# Designing a nanobody against a Maf-like protein

The target is a Maf-like protein from fabids.

Target sequence: MSFQIILGSASMARRKILAEMGYEFTILTADIDEKSIRMDKPEELVMVLAEAKADAIISRLQSTSQPDEDAHATLLITADTVVVYEGIIREKPSSKEEAWNFIKGYSGGQAAVIGSVFVTNLKTGKRKGGCCRAEVYFHVIPEEIIDSLIEEGITLDVAGGLMLEHPLISPFVEAVVGTTDTVMGLPKEFTEKLIHEALQLP

Starting nanobody, numbered sequentially along the chain: QVQLQESGGGLVQAGGSLRLSCAASAAIFRLYDMGWYRQAPGKERAAAAAAGYGGWTWAADSVKGRFTISRDNAKNTVYLQMNSLKPEDTAVYYCAAITDASDSPDYWGQGTQVTVSS

This is the structural model for those sequences.
């Protein structure tokens, strides 16, 4: 391969997905004030956030003044993901009580995961991206399982209190409409398409 | 709350080895992805290595083959074995805990100094 990839995320799920696709990459992130960016539509929000991340990372790269002078293209991949329940964007729970109520709502029901991916070619400045949706359907989750999840505490650190790979939750996932890699934060097929478009490959 | 404490830093000659440890106080350690970041003098903090909850590991190109991350979930501890150290590895090394909901690590340790002399 004659190009380089920068992944604009610390997420291990996104790192693992990109590695499973066969790519090598470096990590570079830049903080943005995500809470100051508010959109009513989840699709618009994730797209604006992923582009804001790309812009912030590009600004960091320019300030370091060490460009790769080889003729190789460098691709920057940024992404954002939100959980939506009954049309409402669900952020990190503010308390154990709220986290419990979030998870109780998913029991016997569904939540949507909406994620964006953008690929920016740093040599040409061209940017391509969009968003993907997945829906996760749950069996009834026993309240004692919910209690155990809340007691662990990690639900306060994840959007919507939802961590699909968690051993206590995964047995209660009934179905995923869409792809699990979309749920995990980097839609494989869409990302591969964007990489090929950024490199002008078939 | 997750609290992270690094240890094992120090002064070592180039070509030598050092093992860093990071103990977590939180009962949920086994569900967090863990990583090591480093900040060289005058540089920004950069990702060096990471170990996923499920055992998958990642390392930056600059340390691949020299640094090995491992985790002992029974002891709530993650390790960074650093071999073939170079003066360029001189930095403050930070332990970090990461969830899928964040693009940046959620929790940081206090840091431990590693100095590699030529």
């Amino acid at each position: 391969m004659s190009f380089q990839i920068i992944l604009g995320s610390a997420s291990m799920a996104r790192r693992k997905i990109l590695a499973e696709m066969g790519y090598e990459f470096t990590i570079l992130t830049a903080d943005i004030d995500e809470k100051s960016i508010r959109m009513d539509k989840p699709e618009e929000l994730v797209m604006v956030l992923a582009e804001a991340k790309a812009d912030a990372i590009i600004s960091r790269l320019q300030s370091t003044s060490q460009p790769d002078e080889d003729a190789h293209a460098t691709l920057l991949i940024t992404a954002d993901t939100v959980v939506v329940y009954e049309g409402i964007i669900r952020e990190k729970p503010s308390s154990k009580e709220e986290a419990w109520n979030f998870i109780k709502g998913y029991s016997g029901g569904q939540a949507a995961v909406i994620g964006s991916v953008f690929v920016t070619n740093l040599k040409t400045g061209k940017r391509k991206g969009g968003c993907c949706r997945a829906e996760v359907y749950f069996h009834v989750i026993p309240e004692e399982i919910i209690d155990s999840l809340i007691e662990e505490g990690i639900t306060l650190d994840v959007a919507g209190g939802l961590m699909l790979e968690h051993p206590l939750i995964s047995p209660f996932v009934e179905a995923v409409v869409g792809t699990t890699d979309t749920v995990m934060g980097l839609p494989k097929e869409f990302t591969e398409k964007l990489i090929h478009e950024a490199l002008q490959l078939p | 709350q997750v609290q992270l404490q690094e240890s094992g830093g120090g002064l070592v000659q180039a070509g030598g080895s050092l093992r860093l440890s990071c103990a977590a106080s939180a009962a949920i350690f086994r569900l967090y992805d863990m990583g090591w970041y480093r900040q060289a003098p005058g540089k920004e903090r950069a990702a060096a290595a990471a170990a996923g909850y499920g055992g998958w590991t990642w390392a930056a190109d600059s340390v691949k083959g020299r640094f090995t991350i491992s985790r002992d979930n029974a002891k709530n501890t993650v390790y960074l074995q650093m071999n073939s150290l170079k003066p360029e590895d001189t930095a403050v090394y930070y332990c970090a805990a990461i969830t899928d909901a964040s693009d940046s690590p959620d929790y940081w340790g206090q840091g431990t100094q590693v100095t590699v002399s030529s």

Every structure and effect on binding described here is computed, not measured.

## 1. Asp103→Asn

The binder's Asp103, in CDR3, forms salt bridges with target Arg14 and Lys53 and hydrogen bonds with Ser9 and the Ala10 backbone. Judged against the starting design, our template, Asp103→Asn confers greatly diminished predicted binding.

The variant has no reliable pose. Asparagine keeps the shape but drops the charge, so the salt bridges probably matter greatly.

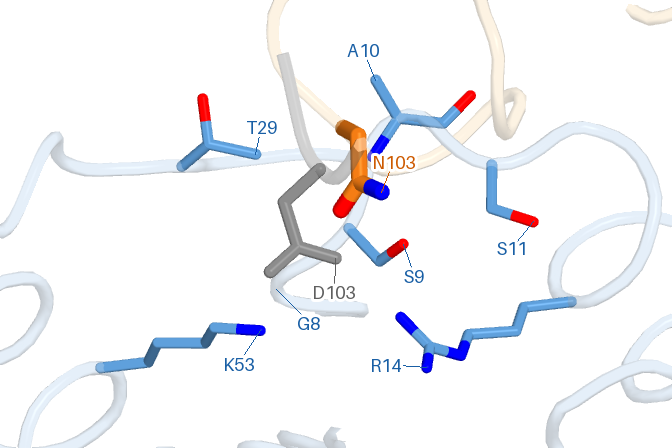
Asp103→Asn overlaid on the template's pose near target Ser9, Arg14 and Lys53, with the old side chain gray, the new one orange and target residues blue. Only one of the repeated predictions is pictured each time, with dashes for its possible hydrogen bonds; the discussion ignores those that don't recur across predictions.

## 2. Tyr32→His/Tyr53→Leu/Ser102→Ala/Asp103→Asn

In CDR1, Tyr32 rests against target Ile154 and hydrogen-bonds to Asp157. Tyr53, in CDR2, grazes target Pro167, Ser102 grazes Ser11, and Asp103 holds its salt bridges. We'd expect this variant to bind far more weakly than the template.

Its placement is uncertain. Asp103→Asn is damaging enough alone, so we learn little about the other swaps.

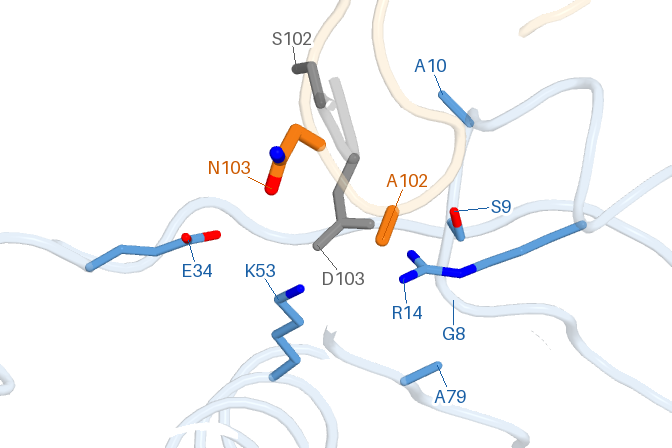
Asp103→Asn and Ser102→Ala overlaid on the template's pose, with target Ser9, Arg14 and Lys53.

## 3. Trp56→Met

Trp56, in CDR2, lies against the target's helical residues Met12, Arg15, Lys16 and Ala19. When methionine is introduced here, predicted binding declines.

No dependable pose emerges. A slim, flexible chain probably cannot cover the helix as the broad indole ring does.

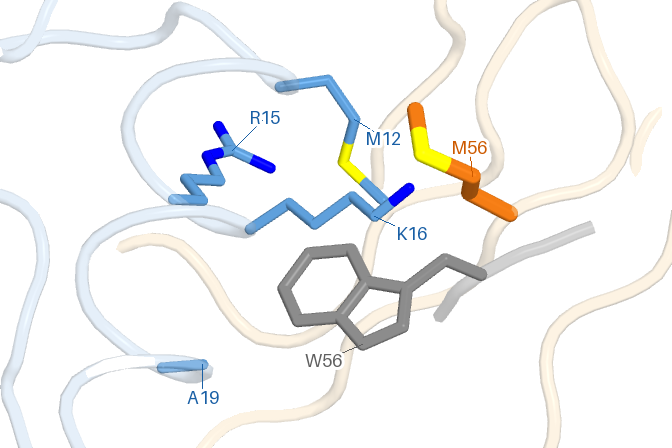
Trp56→Met beside target Met12, Arg15, Lys16 and Ala19.

## 4. Ala50→Phe

Ala50, also in CDR2, touches target Met12. Following Ala50→Phe, the modelled complex is much less stable.

The new contacts cannot be trusted. Since a methyl group already reaches the target, a phenyl ring probably has too little room.

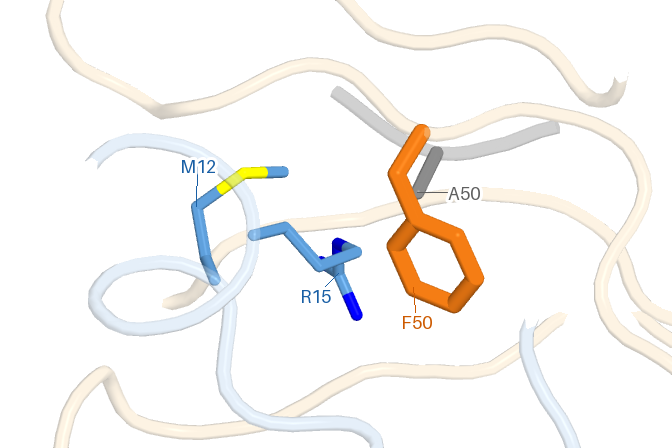
Ala50→Phe with target Met12 and Arg15.

## 5. Asp100→Asn

Asp100, in CDR3, sits near the like charge of target Glu165. The variant's predicted affinity stays about level with the template's.

Asn100 hydrogen-bonds to Glu165 and makes a backbone hydrogen bond with Ser11, but binder Ser104 loses its bond to target Asp31. These changes may cancel, or the repulsion may have cost little. The template is unchanged.

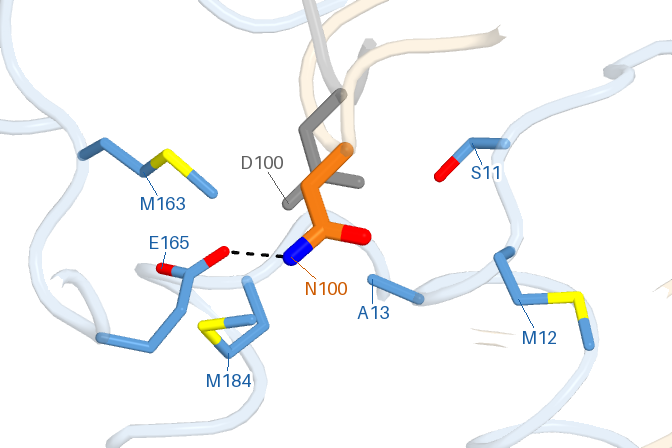
Asp100→Asn near target Ser11 and Glu165.

## 6. Leu31→Phe/Gly55→Asp/Trp58→Tyr/Pro105→Ala

Leu31, in CDR1, nestles against target Glu152, Ile154 and His166, while Gly55 in CDR2 has no steady partner. Nearby Trp58 covers target Arg15, Phe25 and Ile27, and Pro105 in CDR3 meets Ala10. The computed comparison with the template comes out far worse.

No pose is convincing. Crowding at 31, a smaller ring at 58 or altered backbone flexibility could each contribute, but we cannot separate them.

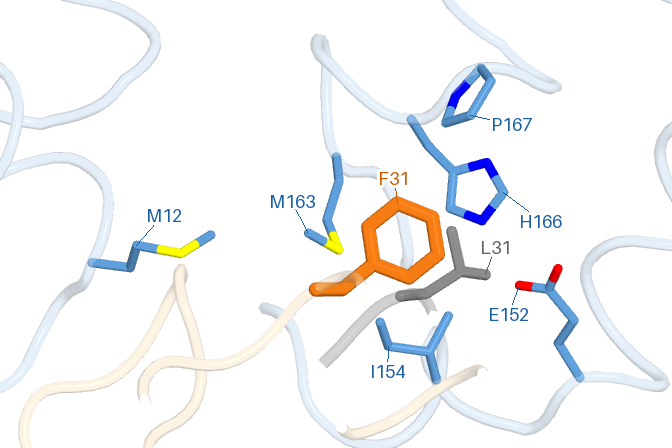
Leu31→Phe among target Glu152, Ile154 and His166.

## 7. Leu31→Phe/Ala50→Pro/Asp100→Tyr/Ser102→Arg

Leu31 contacts the target's Ile154 patch, Ala50 touches Met12, Asp100 faces Glu165, and Ser102 brushes Ser11. Judged against the template, these swaps confer sharply reduced predicted binding.

The binder's position is unresolved. Leu31→Phe recurs from step 6, which is suggestive, but proline could also distort the backbone at 50, and arginine may be too bulky at 102.

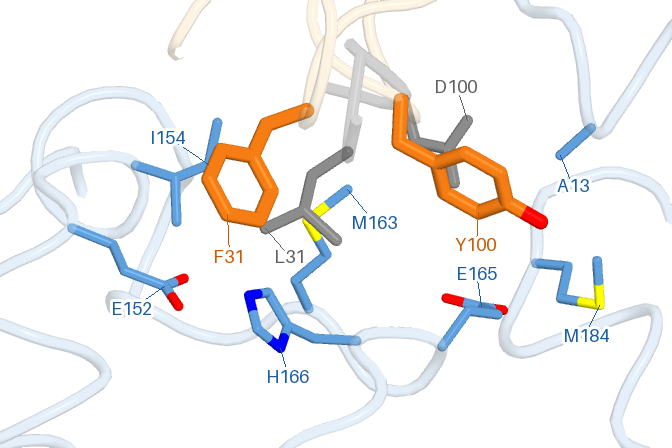
Asp100→Tyr and Leu31→Phe, with target Ile154, Met163, Glu165 and His166.

## 8. Ile98→His/Asp100→Tyr/Ser102→Ala/Ser104→Leu

These swaps all lie in CDR3. Ile98 touches target Ala10, Asp100 neighbors Glu165, Ser102 skims Ser11, and Ser104 hydrogen-bonds to Asp31. We'd expect this variant to bind more strongly than the template.

His98 hydrogen-bonds to the target's Ala10 backbone and leans on Ser11. Tyr100 reaches target Ala13, Met163 and Met184, both it and Ala102 make backbone hydrogen bonds with Ser11, and Leu104 lies against Thr29 and Asp31. A closer fit along the target's Ala10–Ala13 stretch plausibly helps, though no single swap can take the credit. This variant becomes the template.

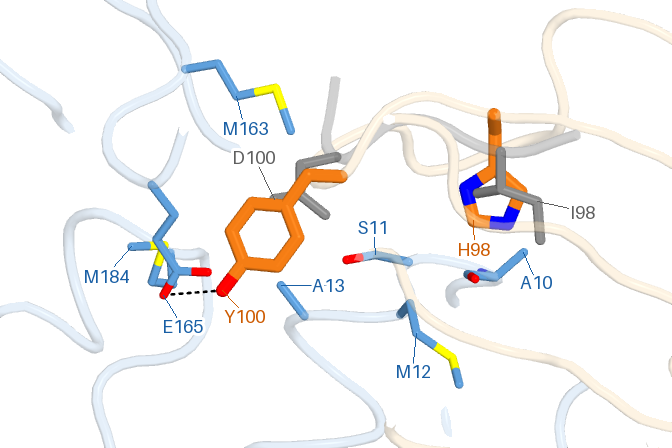
Asp100→Tyr and Ile98→His, with target Ala10, Ser11, Ala13, Met163 and Met184.

## 9. Leu31→Met/Tyr53→Glu/Tyr100→Leu/Asp103→Tyr

Leu31 touches target Ile154 and His166, and Tyr53 now meets Met163 and bonds to the Glu165 backbone. Tyr100 contacts target Ala13, Met163 and Met184, while Asp103 pairs with Arg14 and Lys53. When these swaps enter the template, predicted binding falls steeply.

There is no credible pose. Losing the charge at 103 may suffice, as step 1 suggests, and Glu53 could also repel target Glu165.

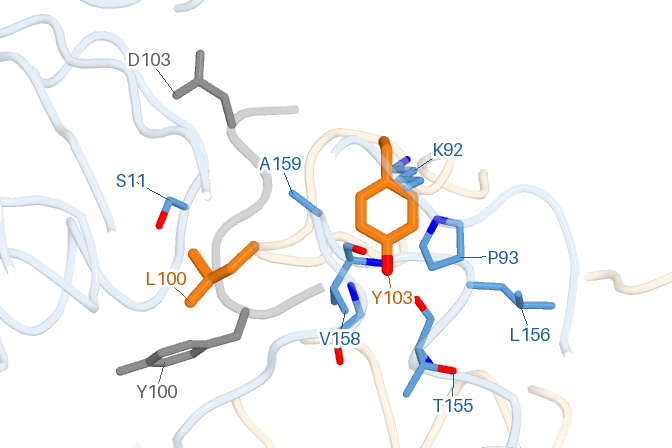
Asp103→Tyr and Tyr100→Leu overlaid on the template's pose, with target Ser11, Lys92 and Val158.

## 10. Tyr100→His

Tyr100 has a backbone hydrogen bond with target Ser11 and rests against Ala13, Met163 and Met184. Following Tyr100→His, the modelled complex is more stable.

His100 keeps the Ser11 bond, adds backbone-to-backbone bonds with target Met12 and Ala13, and contacts both residues and Glu165. The smaller ring gives up Met163 and Met184 but probably lets the loop settle against the start of the helix, where backbone NH groups are available. His100 joins the template.

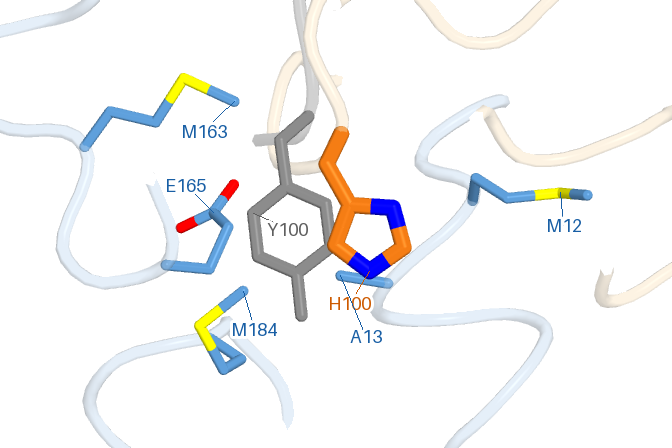
Tyr100→His with target Met12, Ala13 and Glu165.

## 11. Ala50→Leu

Ala50 still sits against target Met12. The leucine variant's predicted affinity sinks far below the template's.

Leu50 reaches target Arg15 as well as Met12, but the binder's framework pays: Tyr37 loses a hydrogen bond to Arg15, and Ala47 leaves Ile27. Binder Trp58 also parts from target Phe25. As with phenylalanine, the likely trouble is bulk, which wedges the surfaces apart.

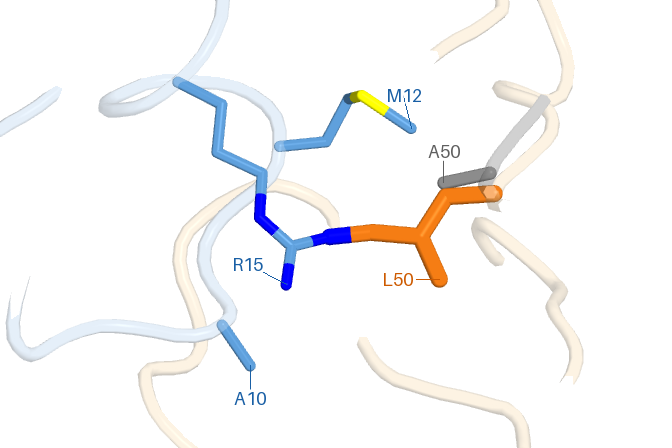
Ala50→Leu beside target Ala10, Met12 and Arg15.

## 12. Asp106→Glu

Asp106, in CDR3, forms a salt bridge with target Lys92 and touches the like-charged Asp157. The computed comparison puts Asp106→Glu about even with the template.

Glu106 keeps the bridge and clears Asp157, shedding both contact and repulsion. The flexible lysine apparently accommodates either acid. The template retains Asp106.

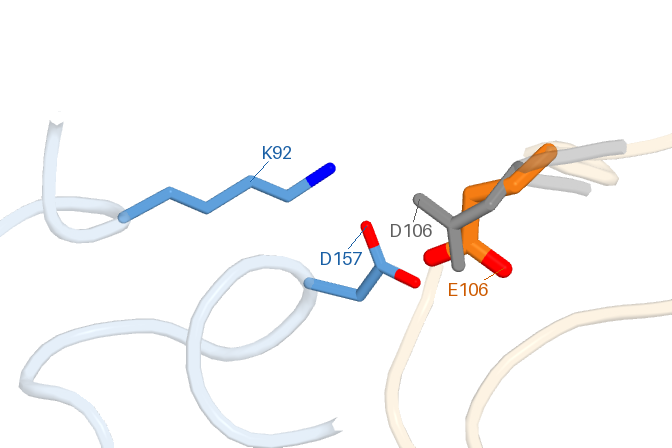
Asp106→Glu with target Lys92 and Asp157.

## 13. Tyr53→Phe

Tyr53 now lies against target Met163 and Glu165, without a hydrogen bond. Judged against the template, Tyr53→Phe confers improved predicted binding.

Phe53 keeps only Glu165, while binder Ile28 gains contact with target Glu152. Removing an unpaired hydroxyl may reduce the cost of shedding water, but the contacts do not clearly explain the gain. Phe53 is carried forward.

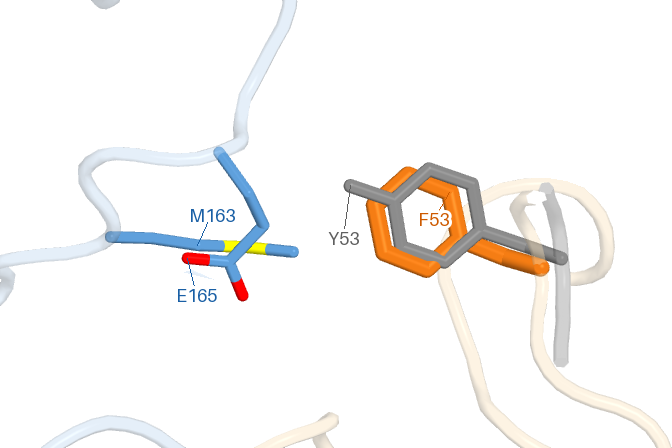
Tyr53→Phe near target Met163 and Glu165.

## 14. Leu31→Val

Leu31 sits among target Ile154, His166 and Pro167. For the valine variant, we'd expect binding on par with the template's.

Val31 keeps Ile154 and His166 but misses Pro167. Binder Ile28 and Tyr37 lose their target contacts, while Leu104 regains target Asp31. A shorter aliphatic chain seems adequate here. Leu31 stays.

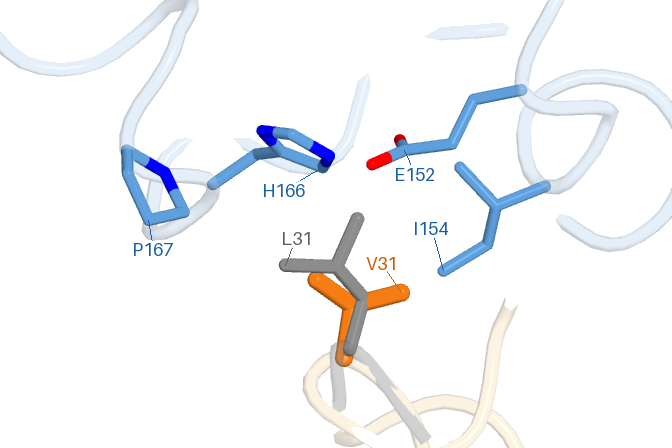
Leu31→Val with target Ile154, His166 and Pro167.

## 15. Tyr32→Arg/His98→Phe/Ala102→Leu/Tyr107→Leu

Tyr32 and CDR3's Tyr107 both hydrogen-bond to target Asp157, and Tyr32 also touches Ile154. His98 rests against target Ser11 and Met12, and Ala102 pairs with the Ser11 backbone. When these swaps are introduced, predicted binding drops sharply.

The variant cannot be placed reliably. Losing the tyrosine hydroxyls or crowding Ser11 could be responsible, but neither effect is isolated. The template stands.

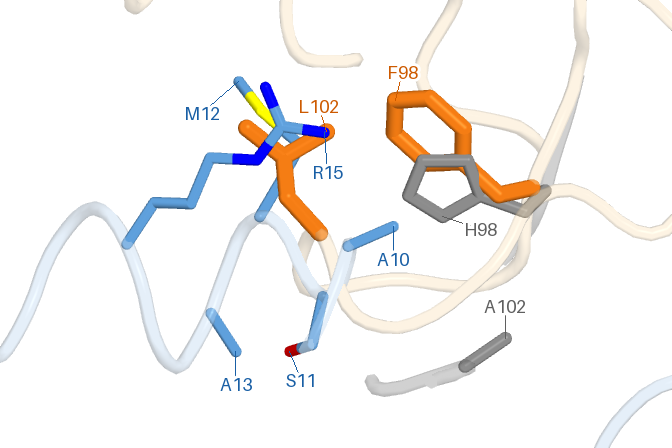
His98→Phe and Ala102→Leu overlaid on the template's pose, with target Ala10, Ser11 and Met12.

## The best design and what the target wants

The best design comes from step 13 and carries Tyr53→Phe/Ile98→His/Asp100→His/Ser102→Ala/Ser104→Leu. Its modelled interface is confident, and its predicted binding far exceeds the starting design's.

Final sequence: QVQLQESGGGLVQAGGSLRLSCAASAAIFRLYDMGWYRQAPGKERAAAAAAGFGGWTWAADSVKGRFTISRDNAKNTVYLQMNSLKPEDTAVYYCAAHTHAADLPDYWGQGTQVTVSS

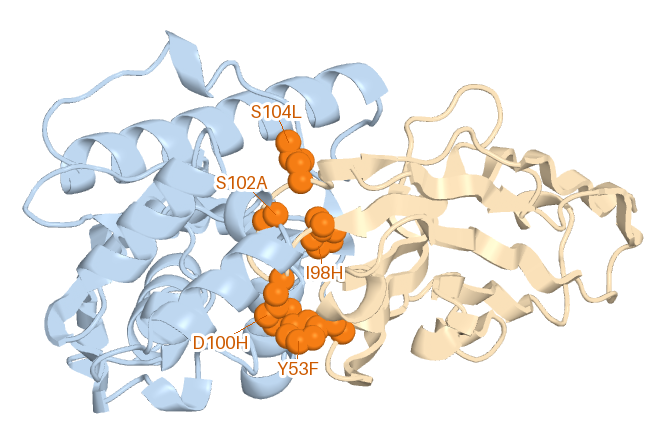
The whole final complex, with the target pale blue, the binder pale orange and side chains that differ from the start as orange spheres.

The predictions favor a CDR3 that hugs the target's Ser9–Ala13 stretch, anchored by a negative charge at binder position 103 facing target Arg14 and Lys53. They prefer histidine to tyrosine at 100, while His98, Ala102 and Leu104 have support only as part of a group. Either acid serves at 106, opposite target Lys92.

In CDR2, they favor tryptophan at 56 across the target helix, a small alanine at 50 against target Met12, and phenylalanine over tyrosine at 53. In CDR1, leucine or valine at 31 suits the target's Ile154 and His166. Binder Arg30, Tyr32, Trp58 and Tyr107 also line the interface, though none is tested alone.

The clearest things to avoid, by these predictions, are neutralizing Asp103, enlarging Ala50 and giving up the broad ring of Trp56.